The target was the GYD domain protein from Thiodiazotropha.

Target sequence: MSMHITLVNFTDQGIRNVKESPDRYEAFKVLAEQMGLTVMGVYYTVGHYDMVVILEGSDEAATAALLKVGSLGNIRTETMRAYSVEGMRKLVENL

Starting nanobody, numbered sequentially along the chain: QVQLQESGGGLVQPGGSLRLSCAASGFTISPGMMGWFRQAPGKEREFVAASRWKGGITNYADSVKGRFTISTDNAKNTVYLQMNSLNSGDTAVYYCAASILFGDDLRPESLYDYWGQGTQVTVSS

Predicted structure:
Amino acid sequence: MSMHITLVNFTDQGIRNVKESPDRYEAFKVLAEQMGLTVMGVYYTVGHYDMVVILEGSDEAATAALLKVGSLGNIRTETMRAYSVEGMRKLVENL
Amino acid sequence: QVQLQESGGGLVQPGGSLRLSCAASGFTISPGMMGWFRQAPGKEREFVAASRWKGGITNYADSVKGRFTISTDNAKNTVYLQMNSLNSGDTAVYYCAASILFGDDLRPESLYDYWGQGTQVTVSS
């Protein structure tokens, strides 16, 4: 199972209706879990990005879930594949 | 365990009316939106009407505007489609659909994750 760190910006539509964002997230969480993902963390942020979401699951499931929620027009995302310290230890064992 | 059960289909004369119902069960939270699609023999499934569960946003296909009305009963987790002034072009299998998500445009079929078995509506001369 892969870890994903997703950086989120609201679109104009998403920020104009920002009061809906917690409910939009809760709906996303249920969908993601049904697709085999686990939401490891979610935070609203101040600065260049508006949210950070941490997902665990397959690349295909994470991509499909993010495309599906993105098609609603409220967010744009940038996703980074991520490794824990323990995951990195395992990766470097075989170098 | 999510189930959508349609009812209310049948045979009707041109100009007649039918009311379709769809009861939803097994959701861990209420759906974000529910709607109706239809498929005539040999044709692709097409959007008919949908409503957000909360708020006032509804969408209708151009071909049914003014004749069909979608409504919800939140206490019963049920969506209805009142179909008036039916014509032969309305003959199809009607499918109830639901999504956990909600948006401003309810028409894209790909947003709907849950589907009923369908109910036949036949408008015969």

All structures here were modelled, and each verdict on binding came from computation rather than experiment.

The first variant was Thr28Tyr/Leu101Tyr/Tyr114Phe. On the target, CDR1's Thr28 had grazed Val30, CDR3's Leu101 had nestled among Ala27, Leu31, Lys68 and Leu72, and Tyr114 had hydrogen-bonded to Gln34. The modelled interaction got much weaker, with no reliable placement of the nanobody. Tyrosine may have overfilled Leu101's largely hydrophobic site, though the other mutations could have contributed.

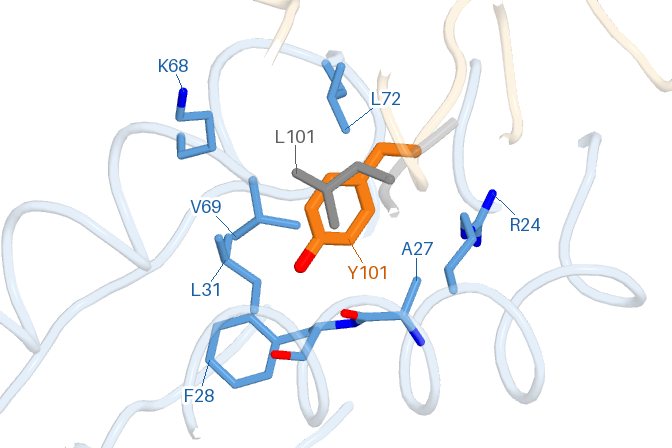
Leu101Tyr near target Ala27, Leu31, Lys68 and Leu72, with the old side chain gray, the new one orange and target residues blue. In every panel, a dashed line is a polar contact in that particular model; the text counts only contacts that most of the models share.

Leu111Asn replaced a CDR3 residue resting against target Leu72. It was predicted to be neutral and was not kept. Asn111 only brushed Leu72, but binder Lys54 gained a salt bridge to target Asp23, and binder Asp104 a hydrogen bond to target Asn17, perhaps offsetting the lost packing.

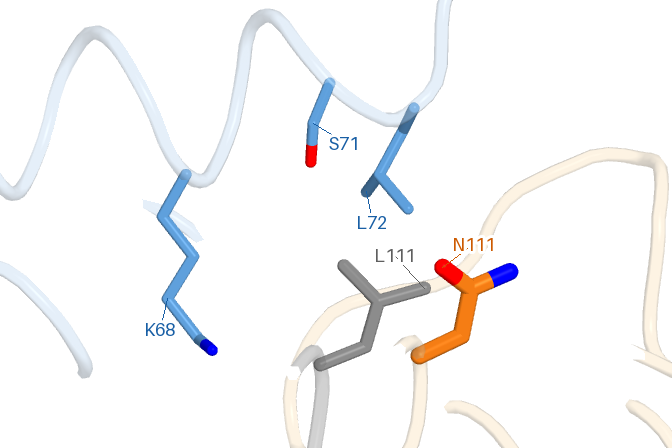
Leu111Asn beside target Lys68, Ser71 and Leu72.

Next came Tyr112Arg, at a CDR3 position just touching target Lys68. This came out behind in the prediction, and the binding mode became uncertain. Arginine might have been repelled by the lysine, or the ring might have supported the loop.

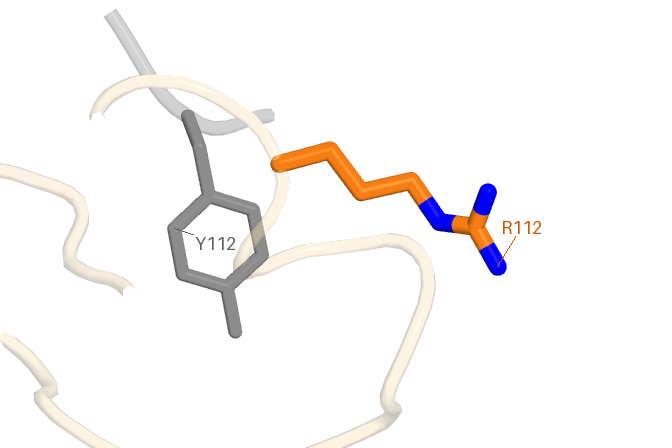
Tyr112Arg, with no target residue close enough to show.

Arg52Pro/Leu101Ile/Tyr114Trp altered CDR2's salt bridge to target Glu20, the leucine lying between target Leu31 and Leu72, and the hydrogen bond to target Gln34. The combination was predicted to be strongly deleterious, and gave no dependable complex. Proline cannot form a salt bridge and isoleucine branches closer to the backbone, but their effects could not be separated from tryptophan's.

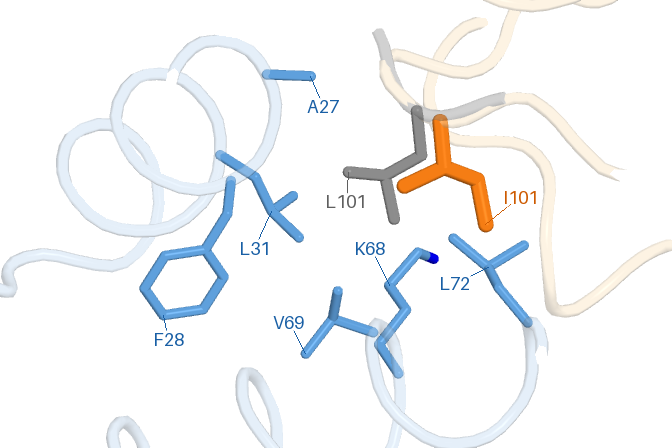
Leu101Ile, overlaid on the earlier design's pose, among target Ala27, Leu31, Lys68 and Leu72.

Ile100Leu changed a CDR3 side chain lying on target Ala27 and Val30. The prediction called it harmless, and the starting sequence remained the working design. Leu100 shifted onto target Val30 and Leu31, and binder Asp104 picked up target Asn17. This hydrophobic stretch of helix apparently accepted either shape.

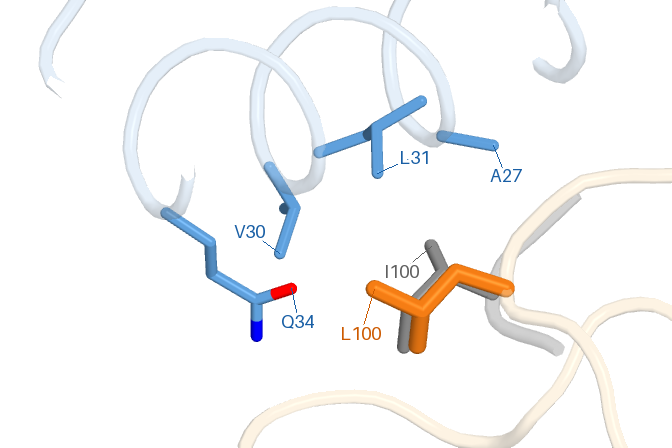
Ile100Leu facing target Ala27, Val30, Leu31 and Gln34.

Asp104Gly removed a CDR3 side chain that had only skimmed target Gln13 and Asn17. The modelled interaction weakened and the docking became unreliable. Such light contacts hardly explained the loss; glycine may have made the loop too flexible.

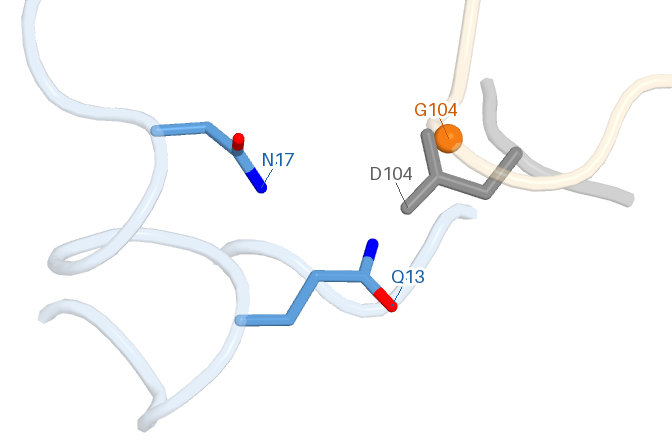
Asp104Gly near target Gln13 and Asn17.

In Phe102Tyr/Gly103Val, also in CDR3, the original ring had lain against target Glu20, Asp23 and Arg24, while the glycine had grazed target Leu72. The variant fell far behind in the prediction, without a trustworthy structure. Either the added hydroxyl or valine's bulk could have disturbed a close-fitting turn.

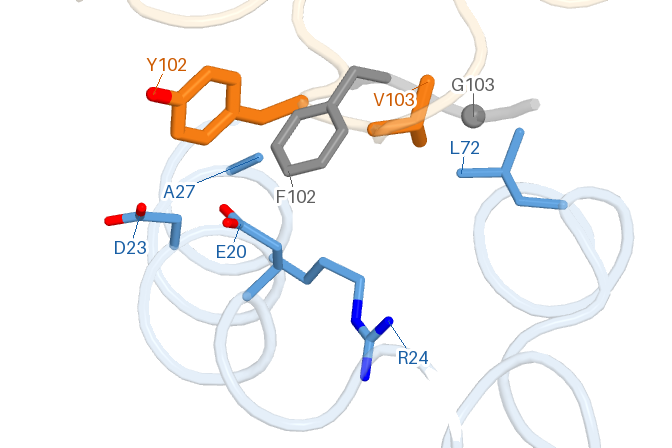
Phe102Tyr/Gly103Val with target Glu20, Asp23, Arg24 and Leu72.

Ser110Lys affected a CDR3 residue whose backbone hydrogen-bonded to target Lys68. Predicted binding stayed about level, so the serine was retained. Lys110 made only glancing contact with Lys68, suggesting that the hydrogen bond was dispensable.

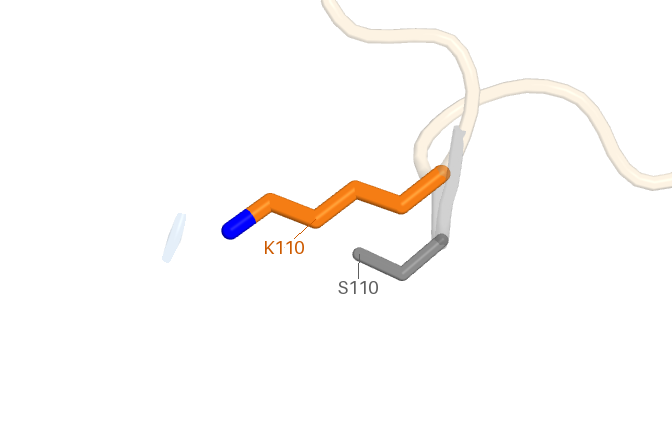
Ser110Lys, with no target residue within drawing range.

Ile29Pro/Tyr112Ala/Tyr114Ser replaced a CDR1 residue sitting on target Ala27 and Val30, plus the tyrosines reaching target Lys68 and Gln34. This was predicted to be very harmful, and no convincing complex emerged. Losing two rings could have undermined CDR3, and proline could have distorted CDR1.

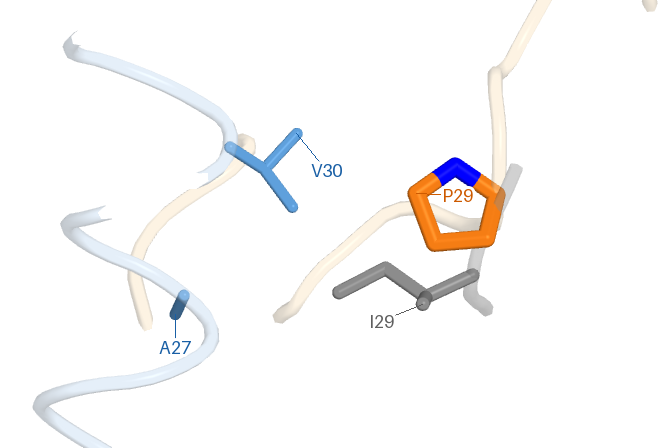
Ile29Pro beside target Ala27 and Val30.

Gly103Ser/Asp104Asn/Leu111Tyr covered the glycine grazing target Leu72, the aspartate skimming target Gln13 and Asn17, and the leucine resting on Leu72. The set was predicted to be neutral and was dropped. On the target, Ser103 brushed Gln13 and Leu72, Asn104 hydrogen-bonded to Asn17, Tyr111 covered Leu72, and binder Lys54 paired with Asp23. Gains and costs may have cancelled.

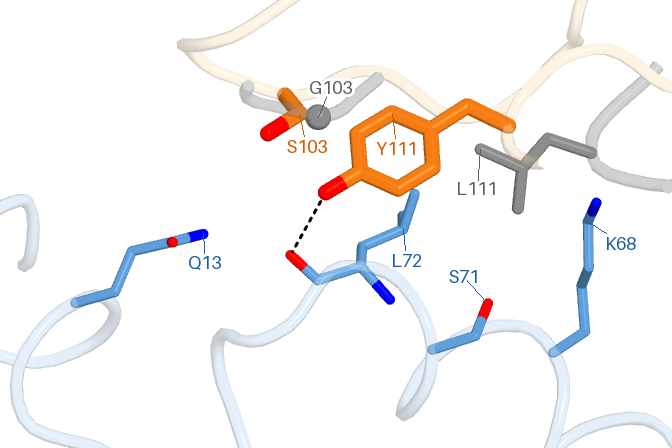
Leu111Tyr and Gly103Ser near target Gln13, Lys68, Ser71 and Leu72.

Asp104Asn/Leu111Gln again changed the light contact with target Gln13 and Asn17 and the packing on target Leu72. The modelled interaction got stronger, making this the working design. Asn104 lay against target Gln13 and hydrogen-bonded to it and to target Asn74, while Gln111 only grazed Leu72. Binder Lys54 paired with target Asp23 and Leu101 reached target Val69, though Ser110 lost its backbone bond. Asparagine can donate as well as accept hydrogen bonds, which plausibly suited these target amides, but neither mutation was tested alone.

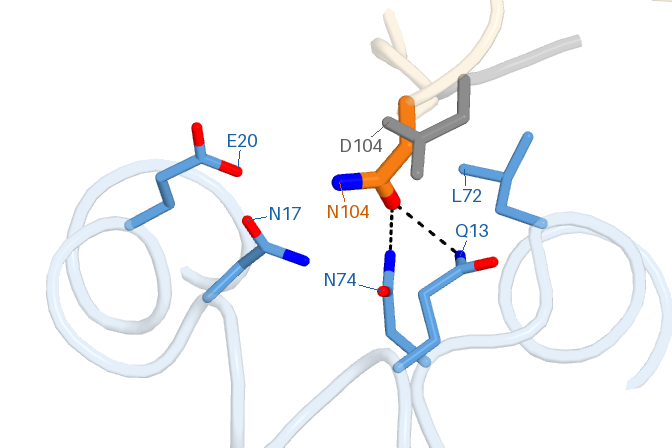
Asp104Asn among target Gln13, Asn17, Glu20, Leu72 and Asn74.

On that background, Arg52Lys/Gly103Ser/Tyr114Phe altered the salt bridge to target Glu20 and two marginal contacts, with target Leu72 and Gln34 respectively. Predicted binding dropped sharply, leaving the pose unresolved. Lysine kept the charge but may have lacked arginine's reach and paired hydrogen bonds; the other mutations were suspects too.

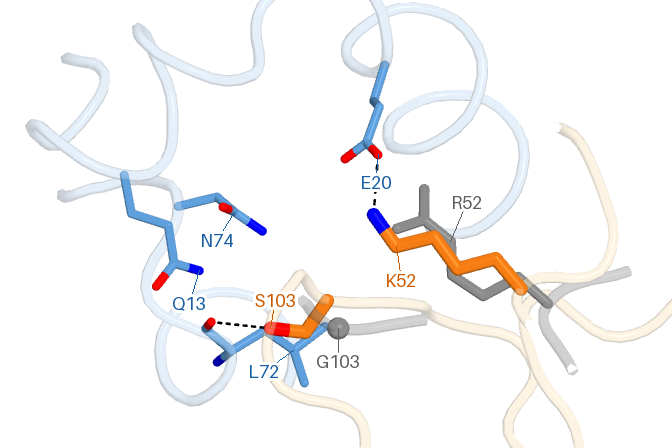
Arg52Lys and Gly103Ser with target Gln13, Glu20, Leu72 and Asn74.

Ile100Asp/Leu101Met/Phe102Trp rewrote three consecutive residues. On the target, Ile100 had covered Val30 and Leu31, Leu101 had filled the site lined by Ala27, Leu31, Lys68, Val69 and Leu72, and Phe102 had met Asp23 and Arg24. The prediction was heavily unfavorable, with no credible docking. A charge against hydrophobic residues was a likely cost, possibly compounded by the two reshaped neighbors.

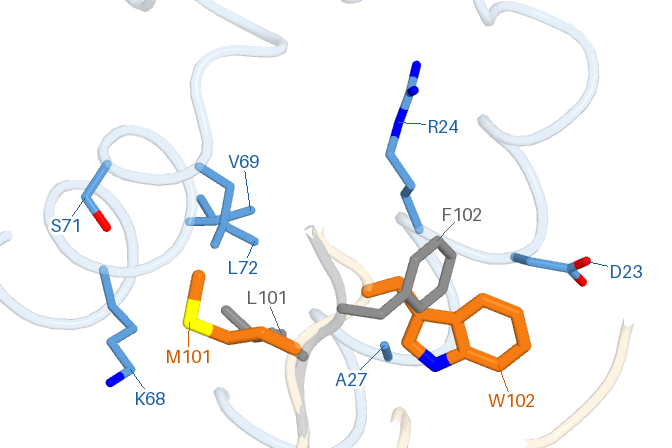
Leu101Met and Phe102Trp, overlaid on the earlier design's pose, near target Asp23, Arg24, Ala27, Val69 and Leu72.

Lys54Arg/Leu101Val/Asn104Leu changed CDR2's salt bridge to target Asp23, that same enclosed leucine, and the hydrogen bonds to target Gln13 and Asn74. It came out far behind in the prediction, and its orientation was uncertain. Valine may have underfilled the site, and leucine's side chain cannot hydrogen-bond, but no single cause was isolated.

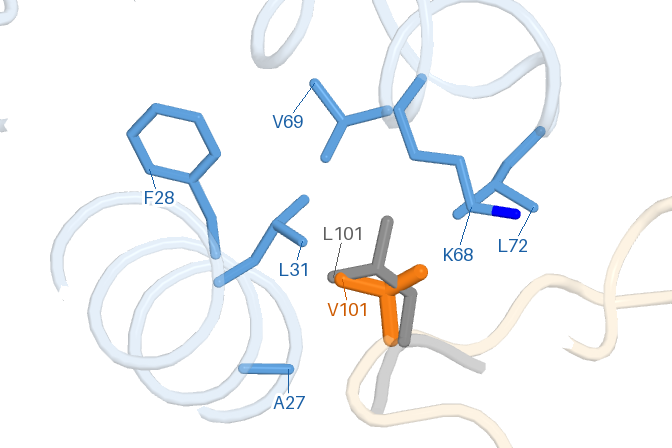
Leu101Val among target Ala27, Phe28, Leu31, Lys68, Val69 and Leu72.

Ile29Arg/Gly55His/Gln111Tyr involved the isoleucine on target Val30, a CDR2 glycine without a lasting target contact, and the glutamine grazing target Leu72. The trio was predicted to be beneficial and joined the working design. Arg29 stayed on Val30 and formed a salt bridge to target Glu26, His55 hydrogen-bonded to target Asp23, and Tyr111 settled against Leu72. The first two plausibly complemented the helix's acidic side chains, although the gain belonged to the set.

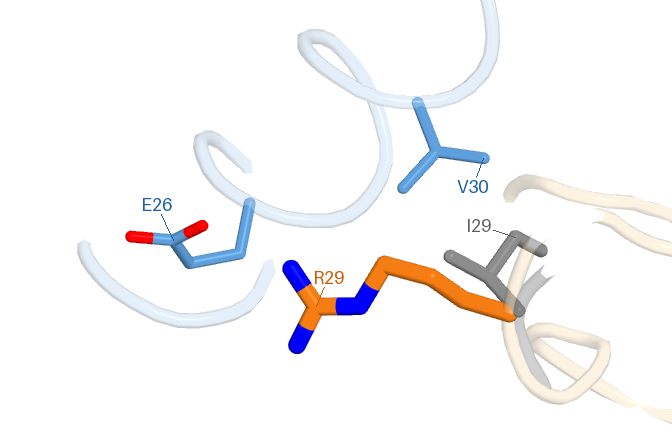
Ile29Arg beside target Glu26 and Val30.

Gly103Ser was then tried alone, where the glycine still just touched target Leu72. It was predicted to be harmful and was discarded. Ser103 pressed against Leu72, but binder Asn104 lost its packing on target Gln13 and its hydrogen bonds to Gln13 and Asn74. The serine probably displaced its neighbor, which could also explain why Asn104 had reached target Asn17 instead in the earlier neutral triple variant.

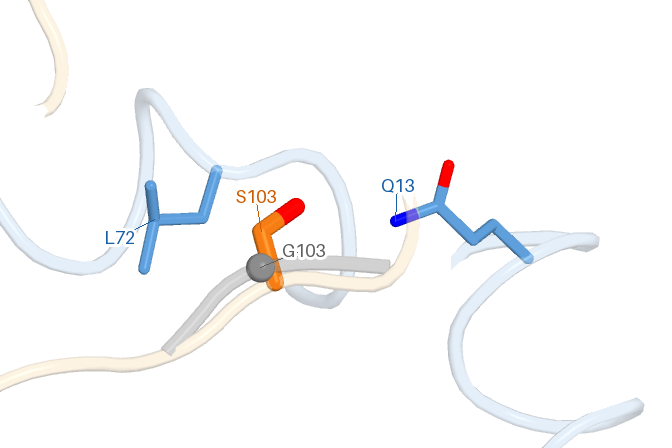
Gly103Ser near target Gln13 and Leu72.

Trp53Pro changed a CDR2 residue with no persistent target contact. It came out ahead in the prediction and was kept. Pro53 made no lasting contact either, so the contacts did not explain the gain. Proline may have stiffened the loop between Arg52 and Lys54, which both paired with target acids.

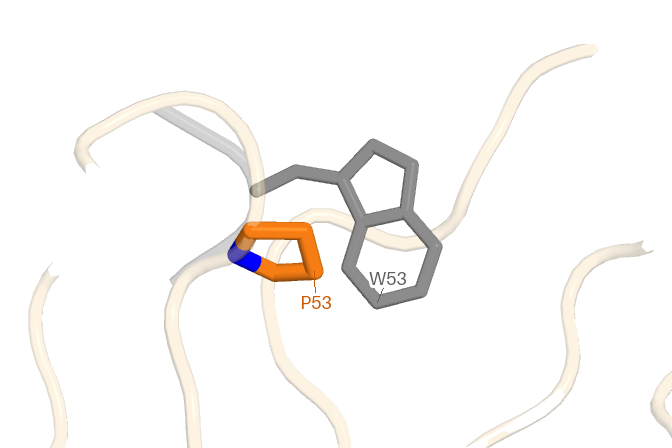
Trp53Pro, with no target residue near enough to draw.

The best design overall therefore carried Ile29Arg/Trp53Pro/Gly55His/Asp104Asn/Leu111Tyr. Its interface was modelled with confidence, and its predicted binding was far stronger than at the start.

Final sequence: QVQLQESGGGLVQPGGSLRLSCAASGFTRSPGMMGWFRQAPGKEREFVAASRPKHGITNYADSVKGRFTISTDNAKNTVYLQMNSLNSGDTAVYYCAASILFGNDLRPESYYDYWGQGTQVTVSS

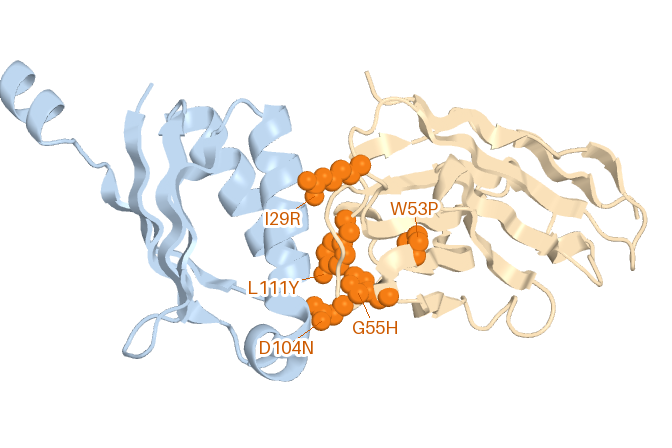
The final complex, with the target pale blue, the nanobody pale orange and the changed side chains as orange spheres.

For this target, the predictions favored a hydrophobic CDR3 core. Binder Leu101 sat among target Ala27, Leu31, Lys68, Val69 and Leu72, flanked by isoleucine or leucine at 100 on target Val30 and Leu31, and by Phe102 on target Asp23, Arg24 and Ala27. Every variant replacing Leu101 or Phe102 did much worse, although all carried other mutations.

Around that core, they favored positive charges and hydrogen-bonding groups facing the target's acids: binder Arg52 for Glu20, and Lys54 and His55 for Asp23, with proline at 53. Binder Asn104 suited target Gln13 and Asn74, and Asp113 paired with target Lys68. Arg29 still rested on target Val30, but its salt bridge was absent from the final model. Binder positions 110 and 111 were more forgiving, ending with Ser110's backbone bonded to target Lys68 and Tyr111 on target Leu72.

The predictions argued against a side chain at binder position 103, glycine at 104 and arginine at 112. With less certainty, since the evidence came from combinations, they also discouraged a negative charge at 100 and replacing Arg52 or Tyr114.